The face of the target that the binder covers is rich in acid. One helix runs through it, carrying E40, E44, E47 and E50, with S43 and L48 among them. A loop holding G51, D52 and W53 follows the helix. To one side lies the strand residue L75 with D76 and D77, and E32 and Y33 sit near the edge. What should a binder put against such a surface?

The target is a PH domain-containing protein from Rhodobacterales, possibly one domain of it, and the binder is a nanobody. Every structure and every outcome here is computed, not measured: the complexes are predicted, and each variant is judged on its predicted interface. Numbering simply counts along each chain.

Target: MEKFNFIVDVMNNGPIERMESFVHEEFLFFKEYGMQDRGEWLSEIRELVEGDWQFKEPNLVAENEDVLVFNHIVLDDGQKFRVTAVNFSKDGQTWRLSTHRTLIKD
Starting nanobody, the first parent: QVQLVESGGGLVQVGGSLRLSCVVSGSVSSRNIMGWYRQAPGKRREMVADIFSAGIAQYAGSVKGRFTISRDNAKKTSYLQMNNVKPEDTGVYYCRLLSKEFYWGQGTQVTVSS

Q: Is the effect of I33E with S53A on affinity positive, negative, or null?

A: Negative, and the predicted loss is large. In the parent, I33 in CDR1 lies against the target's E44, E47 and L48, while S53 in CDR2 hydrogen-bonds to E47 through both backbone and side chain. The variant has no reliably modelled placement, so its contacts can't be read. E33 would bring negative charge towards two glutamates, and A53 lacks the hydroxyl; either could plausibly hurt, and the pair can't be separated. The parent stays.

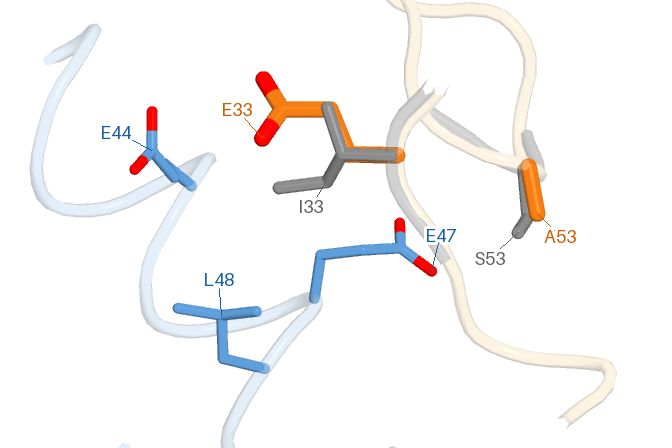
I33E and S53A, with the variant laid onto the parent's pose, near target residues E44, E47 and L48; old side chains are gray, new ones orange and the target's residues blue. Each close-up shows one of several predicted models, with close polar atoms joined by dashes; some don't hold up in repeat predictions, and the text doesn't count them.

Q: Is binding to the target worse or better with S29N?

A: Worse, by prediction. S29 in CDR1 rests against the target's D52, and N29 still does, adding a contact with G51. Elsewhere the binder's R44 gains a salt bridge with E32, and its F52 reaches E47. On paper that is a richer interface, so the contacts don't explain the result. The parent keeps S29.

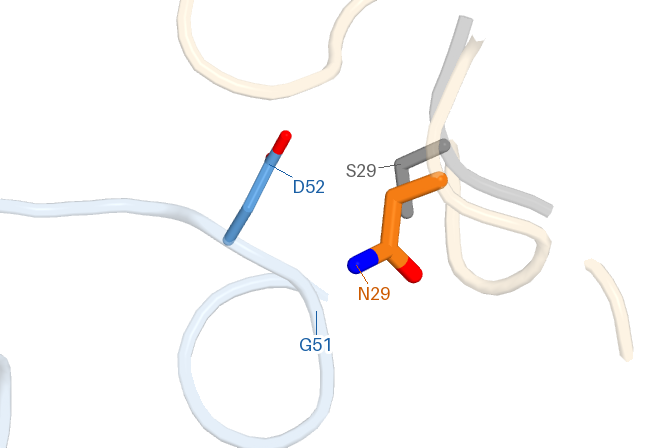
S29N beside target residues G51 and D52.

Q: Does the binder bind the target better with I33R?

A: No, far worse, according to the model. One might hope that a positive charge among E44 and E47 would pay off. Yet the prediction finds no dependable arrangement for this variant. A likely reason is that arginine, long and charged, doesn't suit a spot where the parent places a compact, nonpolar side chain against those glutamates and L48. I33 stays in the parent.

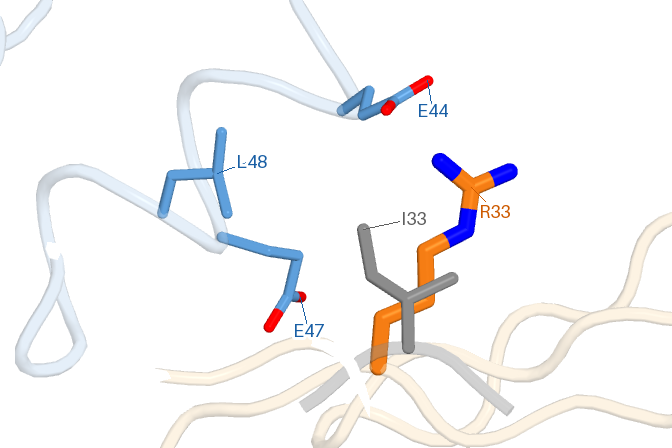
I33R beside target residues E44, E47 and L48.

Q: Would S99Y leave the binder binding the target any differently from the parent?

A: Yes, far more weakly, as predicted. S99 in CDR3 makes only light contact with the target's L48, D52 and W53. With tyrosine there, the modelled complex is too uncertain to read. Size is the plain suspect: a large ring replaces a very small side chain where the binder already runs close to the target. The parent is unchanged.

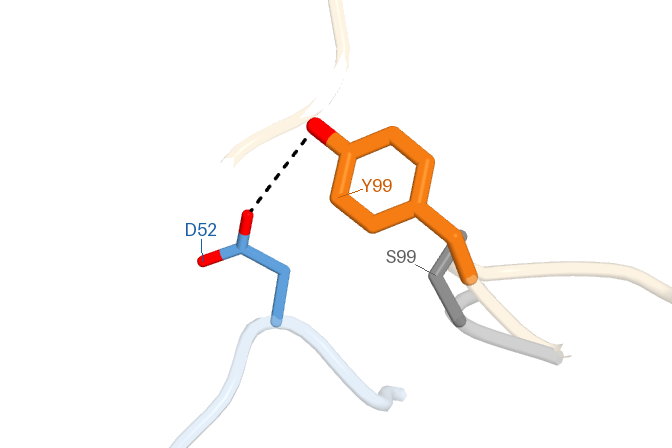
S99Y beside target residue D52.

Q: Does S53R strengthen or weaken the complex with the target?

A: It weakens it greatly in the prediction. S53 gives E47 two hydrogen bonds, one from its backbone and one from its side chain. Arginine could in principle pair with that glutamate, but no trustworthy pose emerges to show it doing so. Probably the much larger side chain doesn't fit where serine does. S53 remains in the parent.

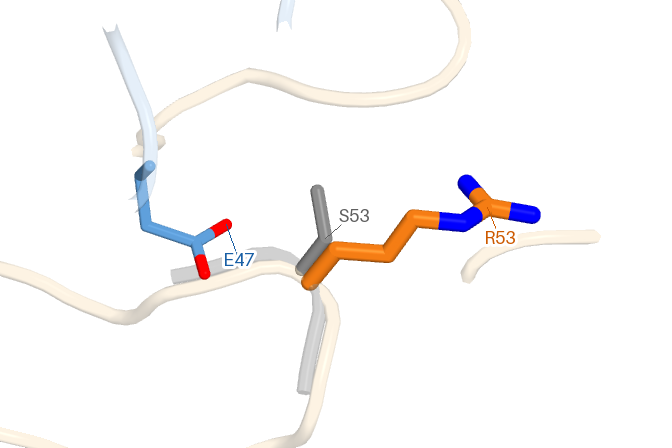
S53R beside target residue E47.

Q: Would F52L be considered an affinity-maturing mutation?

A: No, predicted affinity stays flat. F52 in CDR2 lies against the target's S43 and E44, and L52 touches the same two residues. Some contacts with the target's Y33, made by the binder's R45 and W104, disappear, without a visible cost in the outcome. The inference is that this spot doesn't need an aromatic ring, since another nonpolar side chain does as well. The mutation isn't carried forward.

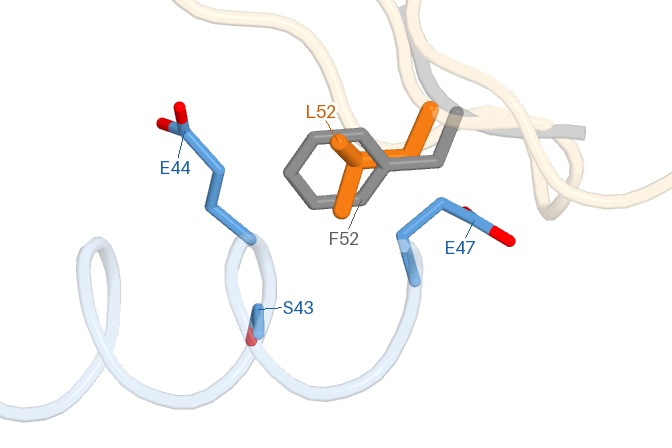
F52L beside target residues S43, E44 and E47.

Q: Is the effect of L98M with S99R on affinity positive, negative, or null?

A: Negative, with a large predicted loss. In CDR3, the parent's L98 sits on the target's L48, and S99 brushes L48, D52 and W53. The variant yields no pose firm enough to interpret. M98 is still nonpolar, whereas R99 is far bulkier than serine, so crowding at 99 is a reasonable guess. The two mutations arrive together, though, and neither can be blamed alone. The parent holds.

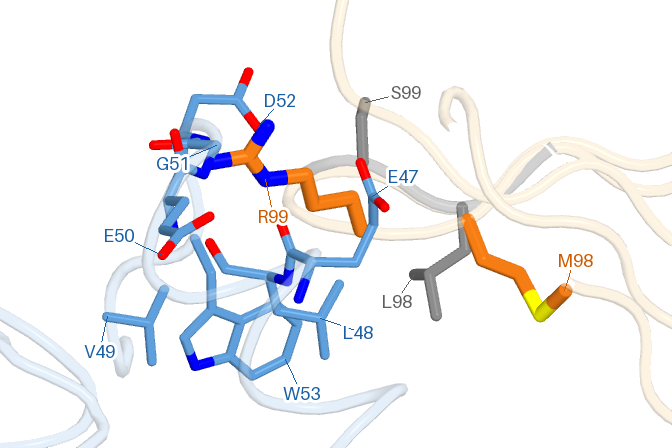
L98M and S99R, with the variant laid onto the parent's pose, near target residues L48, D52, W53 and their neighbours.

Q: Is binding to the target worse or better with R31L?

A: Much worse, the prediction says. R31 in CDR1 forms salt bridges with the target's E47 and E50 and also lies along G51. Leucine carries no charge, so it can't make either bridge, and the model no longer settles on a credible complex. Losing the positive charge opposite two acids is the likely reason. R31 stays.

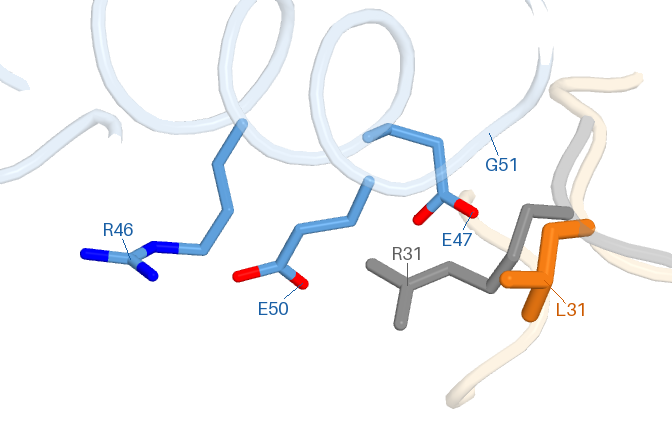
R31L, with the variant laid onto the parent's pose, near target residues E47, E50 and G51.

Q: Does the binder bind the target better with F102I?

A: Yes, better, by prediction. F102 in CDR3 pairs backbone to backbone with the target's L75 and D77 while its ring touches V74 and D76. I102 keeps the backbone pairing and the D76 contact but gives up V74, and the binder's F52 now reaches E47 as well. Perhaps a smaller side chain is enough here because the backbone does much of the holding. F102I is carried forward, and the variant becomes the parent.

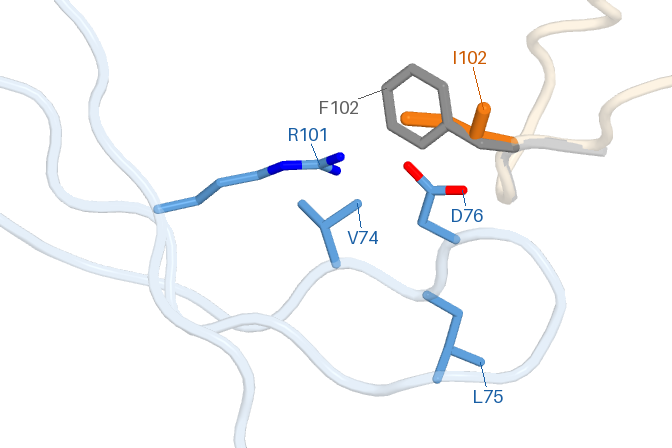
F102I beside target residues V74, L75 and D76.

Q: Would K100R leave the binder binding the target any differently from the parent?

A: No, essentially no differently, as modelled. K100 in CDR3 hydrogen-bonds to the target's D52 through its backbone and rests its side chain against the same residue. R100 does both. The two side chains are long and positively charged, so it makes sense that an acidic neighbour accepts either. The parent keeps K100.

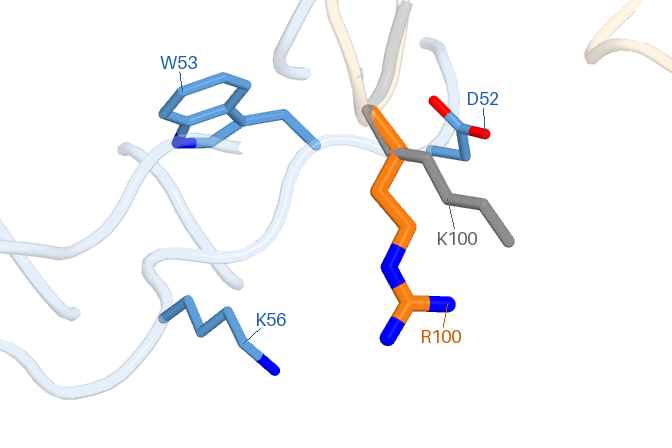
K100R beside target residues D52, W53 and K56.

Q: Does N32R with S99Y strengthen or weaken the complex with the target?

A: It weakens it, the prediction suggests. N32 in CDR1 offers E47 a backbone hydrogen bond; R32 swaps that for a salt bridge with the same glutamate. But R31 loses its own bridge to E47, so the new charge seems to replace a contact rather than add one. Y99 touches only D52, and lightly, while S29 and the backbone of K100 lose their contacts with D52. The two mutations can't be told apart, and neither is kept.

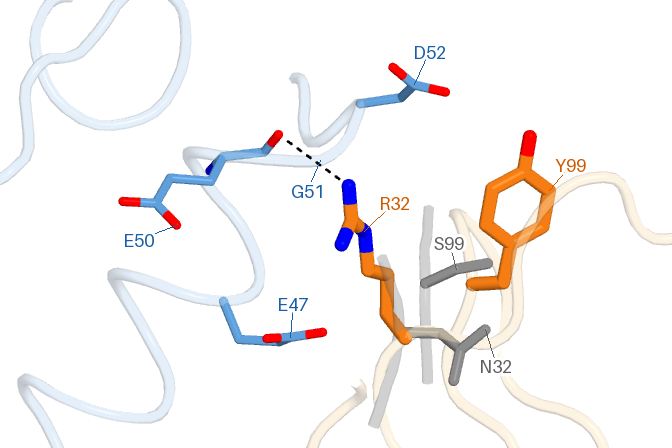
N32R and S99Y beside target residues E47, E50, G51 and D52.

Q: Would F52R be considered an affinity-maturing mutation?

A: Yes, it is predicted to mature affinity. The parent's F52 only lies against S43, E44 and E47. R52 keeps all three contacts and adds a salt bridge with E44, a hydrogen bond to S43 and another to the backbone of E40. A positive, polar side chain plausibly suits this acidic stretch of helix better than a greasy ring. F52R joins F102I in the new parent.

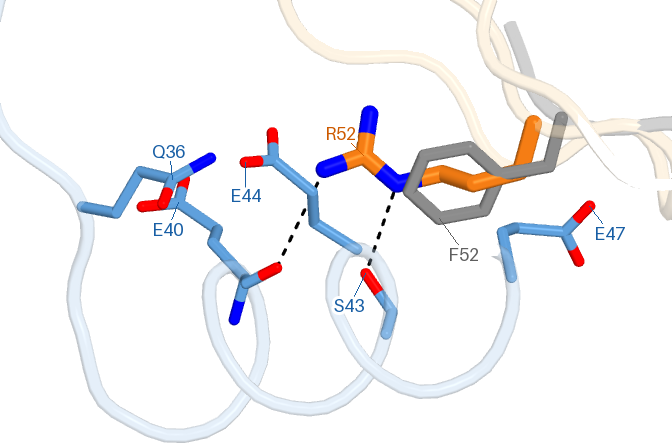
F52R beside target residues E40, S43, E44 and E47.

Q: Is the effect of I33H on affinity positive, negative, or null?

A: Negative, and strongly so in the prediction. H33 still touches E44 and E47, as I33 does, and even gains a hydrogen bond to the backbone of E44. Meanwhile the binder's Q58 loses its hydrogen bond to Q36, and D50 no longer sits near E44, a like-charge pairing that should be no loss. These contacts don't account for so large a drop. The wider inference is that position 33 favors a nonpolar side chain over a polar one. I33 stays.

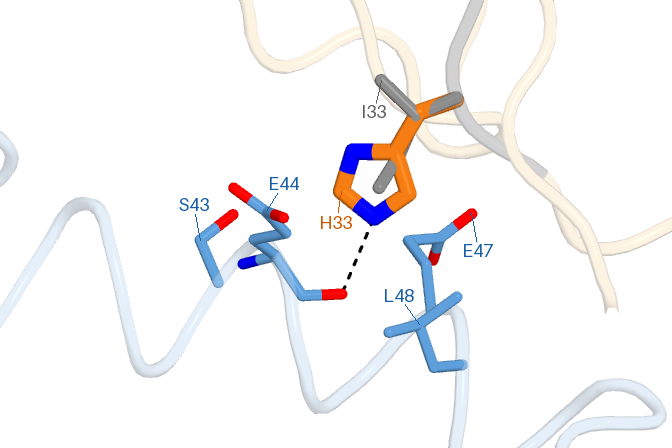
I33H beside target residues S43, E44, E47 and L48.

Q: Is binding to the target worse or better with S99A?

A: Neither; predicted binding is about unchanged. A99 keeps the same faint contacts with L48, D52 and W53 that S99 has. Alanine is just as small and lacks only the hydroxyl, which suggests that the hydroxyl matters little here. The parent retains S99.

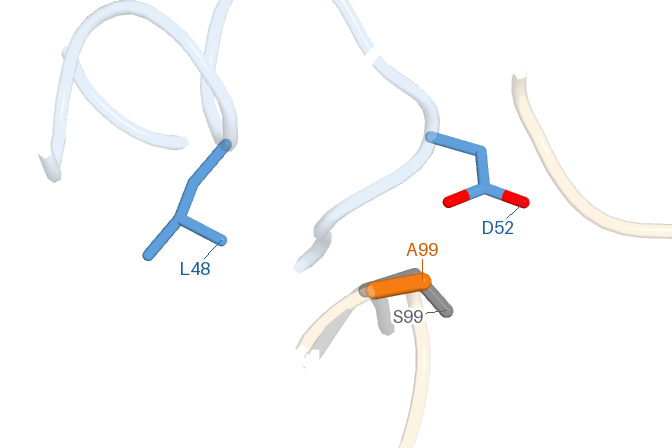
S99A beside target residues L48 and D52.

Q: Does the binder bind the target better with Q58Y and I102T?

A: Yes, better, in the model's judgement. Y58 in CDR2 keeps the contact with E40 but gives up Q58's hydrogen bond to Q36. T102 keeps the backbone pairing with L75 and D77 and the contact with D76, but not V74. There are apparent costs too: R52 loses its salt bridge with E44, and the binder's D50 now sits near E40, like charge facing like. The contacts don't explain the gain, and it can't be divided between the two mutations. Both enter the parent, beside F52R.

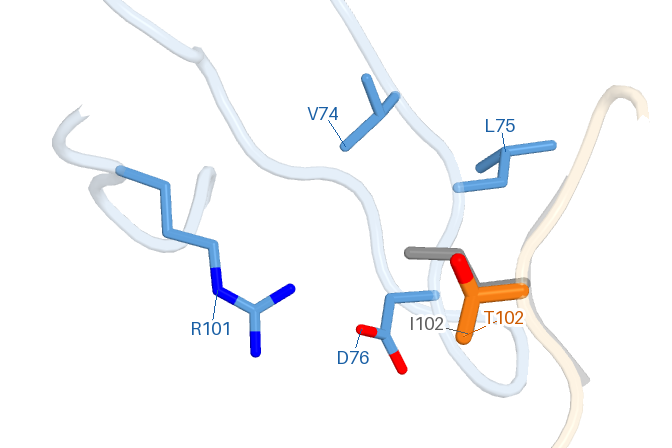
I102T, one of the two mutations in this variant, beside target residues V74, L75 and D76.

Q: Would S29A with Y58N leave the binder binding the target any differently from the parent?

A: Yes, more weakly, by prediction. A29 still meets D52, and N58 still meets E40, while D50 moves out of E40's reach, which ought to help if anything. So the listed contacts don't show the cause. Asparagine is smaller than tyrosine and has no ring to cover the surface, which may matter, but S29A came with it and neither can be singled out. The parent stands.

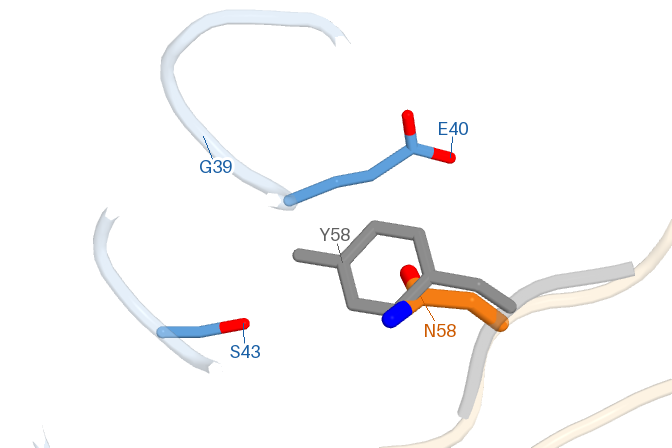
Y58N, one of the two mutations in this variant, beside target residues G39, E40 and S43.

Q: Does S99E strengthen or weaken the complex with the target?

A: It weakens it severely, as predicted. The binder shifts to a different pose, in which the backbone of E99 hydrogen-bonds to the target's N5. Contacts from S29 to D52 and from R31 along E47 vanish. Glutamate is both larger than serine and negative, and D52 lies close to this position in the parent, so repulsion is a fair guess. S99 remains.

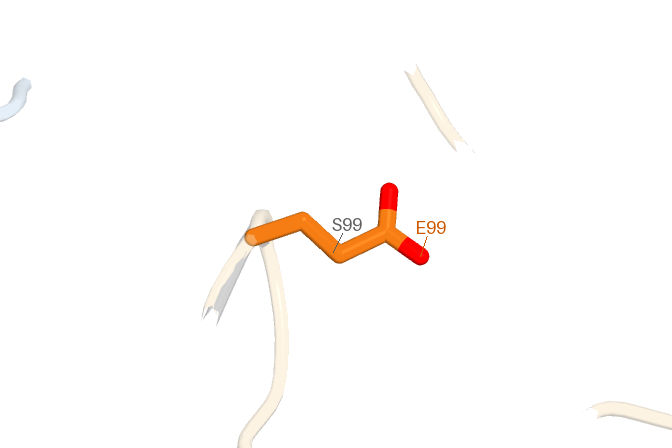
S99E, with the parent binder laid onto the variant's pose and no target residue close enough to be drawn.

Q: Would R52N be considered an affinity-maturing mutation?

A: No, it is predicted to erode affinity. R52 hydrogen-bonds to S43 and to the backbone of E40, and lies against S43, E44 and E47. N52 keeps the bond to S43 and the contact with E47, but loses the rest. New contacts appear elsewhere, including a hydrogen bond from Y58 to the backbone of G39, yet they don't make up the difference. Asparagine is shorter and uncharged, which probably limits what it can offer the acidic helix. The parent keeps R52.

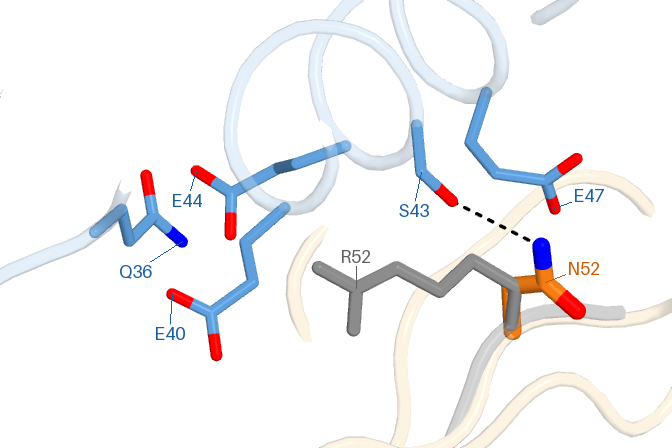
R52N beside target residues E40, S43, E44 and E47.

So which design stands at the end? It is the parent carrying F52R, Q58Y and F102T, the last reached by way of isoleucine. It is predicted to bind far better than the starting nanobody, with a confidently modelled interface.

Final design: QVQLVESGGGLVQVGGSLRLSCVVSGSVSSRNIMGWYRQAPGKRREMVADIRSAGIAYYAGSVKGRFTISRDNAKKTSYLQMNNVKPEDTGVYYCRLLSKETYWGQGTQVTVSS

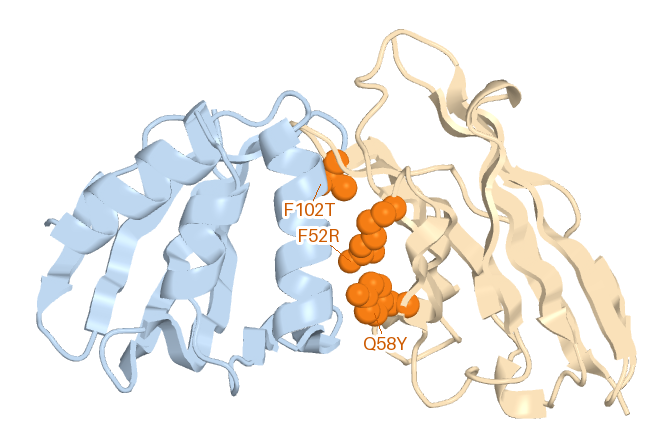
The whole final complex, with the target in pale blue, the binder in pale orange, and the side chains that differ from the start as orange spheres.

What, then, does this target want from a binder? Above all, the predictions favor positive charge placed where the acids can use it. R31 faces E47 and E50, and removing its charge is very costly. At position 52, arginine beats both phenylalanine and asparagine, while leucine merely equals phenylalanine. At 100, lysine and arginine serve equally well near D52.

But charge isn't welcome everywhere. Position 33 favors a nonpolar side chain: arginine and histidine each fail badly there, and so does glutamate, though it was tried only alongside S53A. Position 53 favors a small serine that bonds to E47; arginine is far worse, and alanine was never tested alone. Position 99 wants something small, serine or alanine. Tyrosine and glutamate are each far worse there, and arginine fails in company with L98M.

Along the strand, position 102 pairs through its backbone with L75 and D77. Isoleucine improves on phenylalanine, and threonine is favored too, although it arrived with Y58. Tyrosine at 58 therefore looks promising against E40 without being proven on its own. At 29, serine is preferred to asparagine, for reasons the contacts don't reveal, and at 32 arginine was tried only together with S99Y, so asparagine is simply the safer choice.

What is best avoided? Bulk or negative charge at 99, polar or charged groups at 33, and the loss of the arginines at 31 and 52.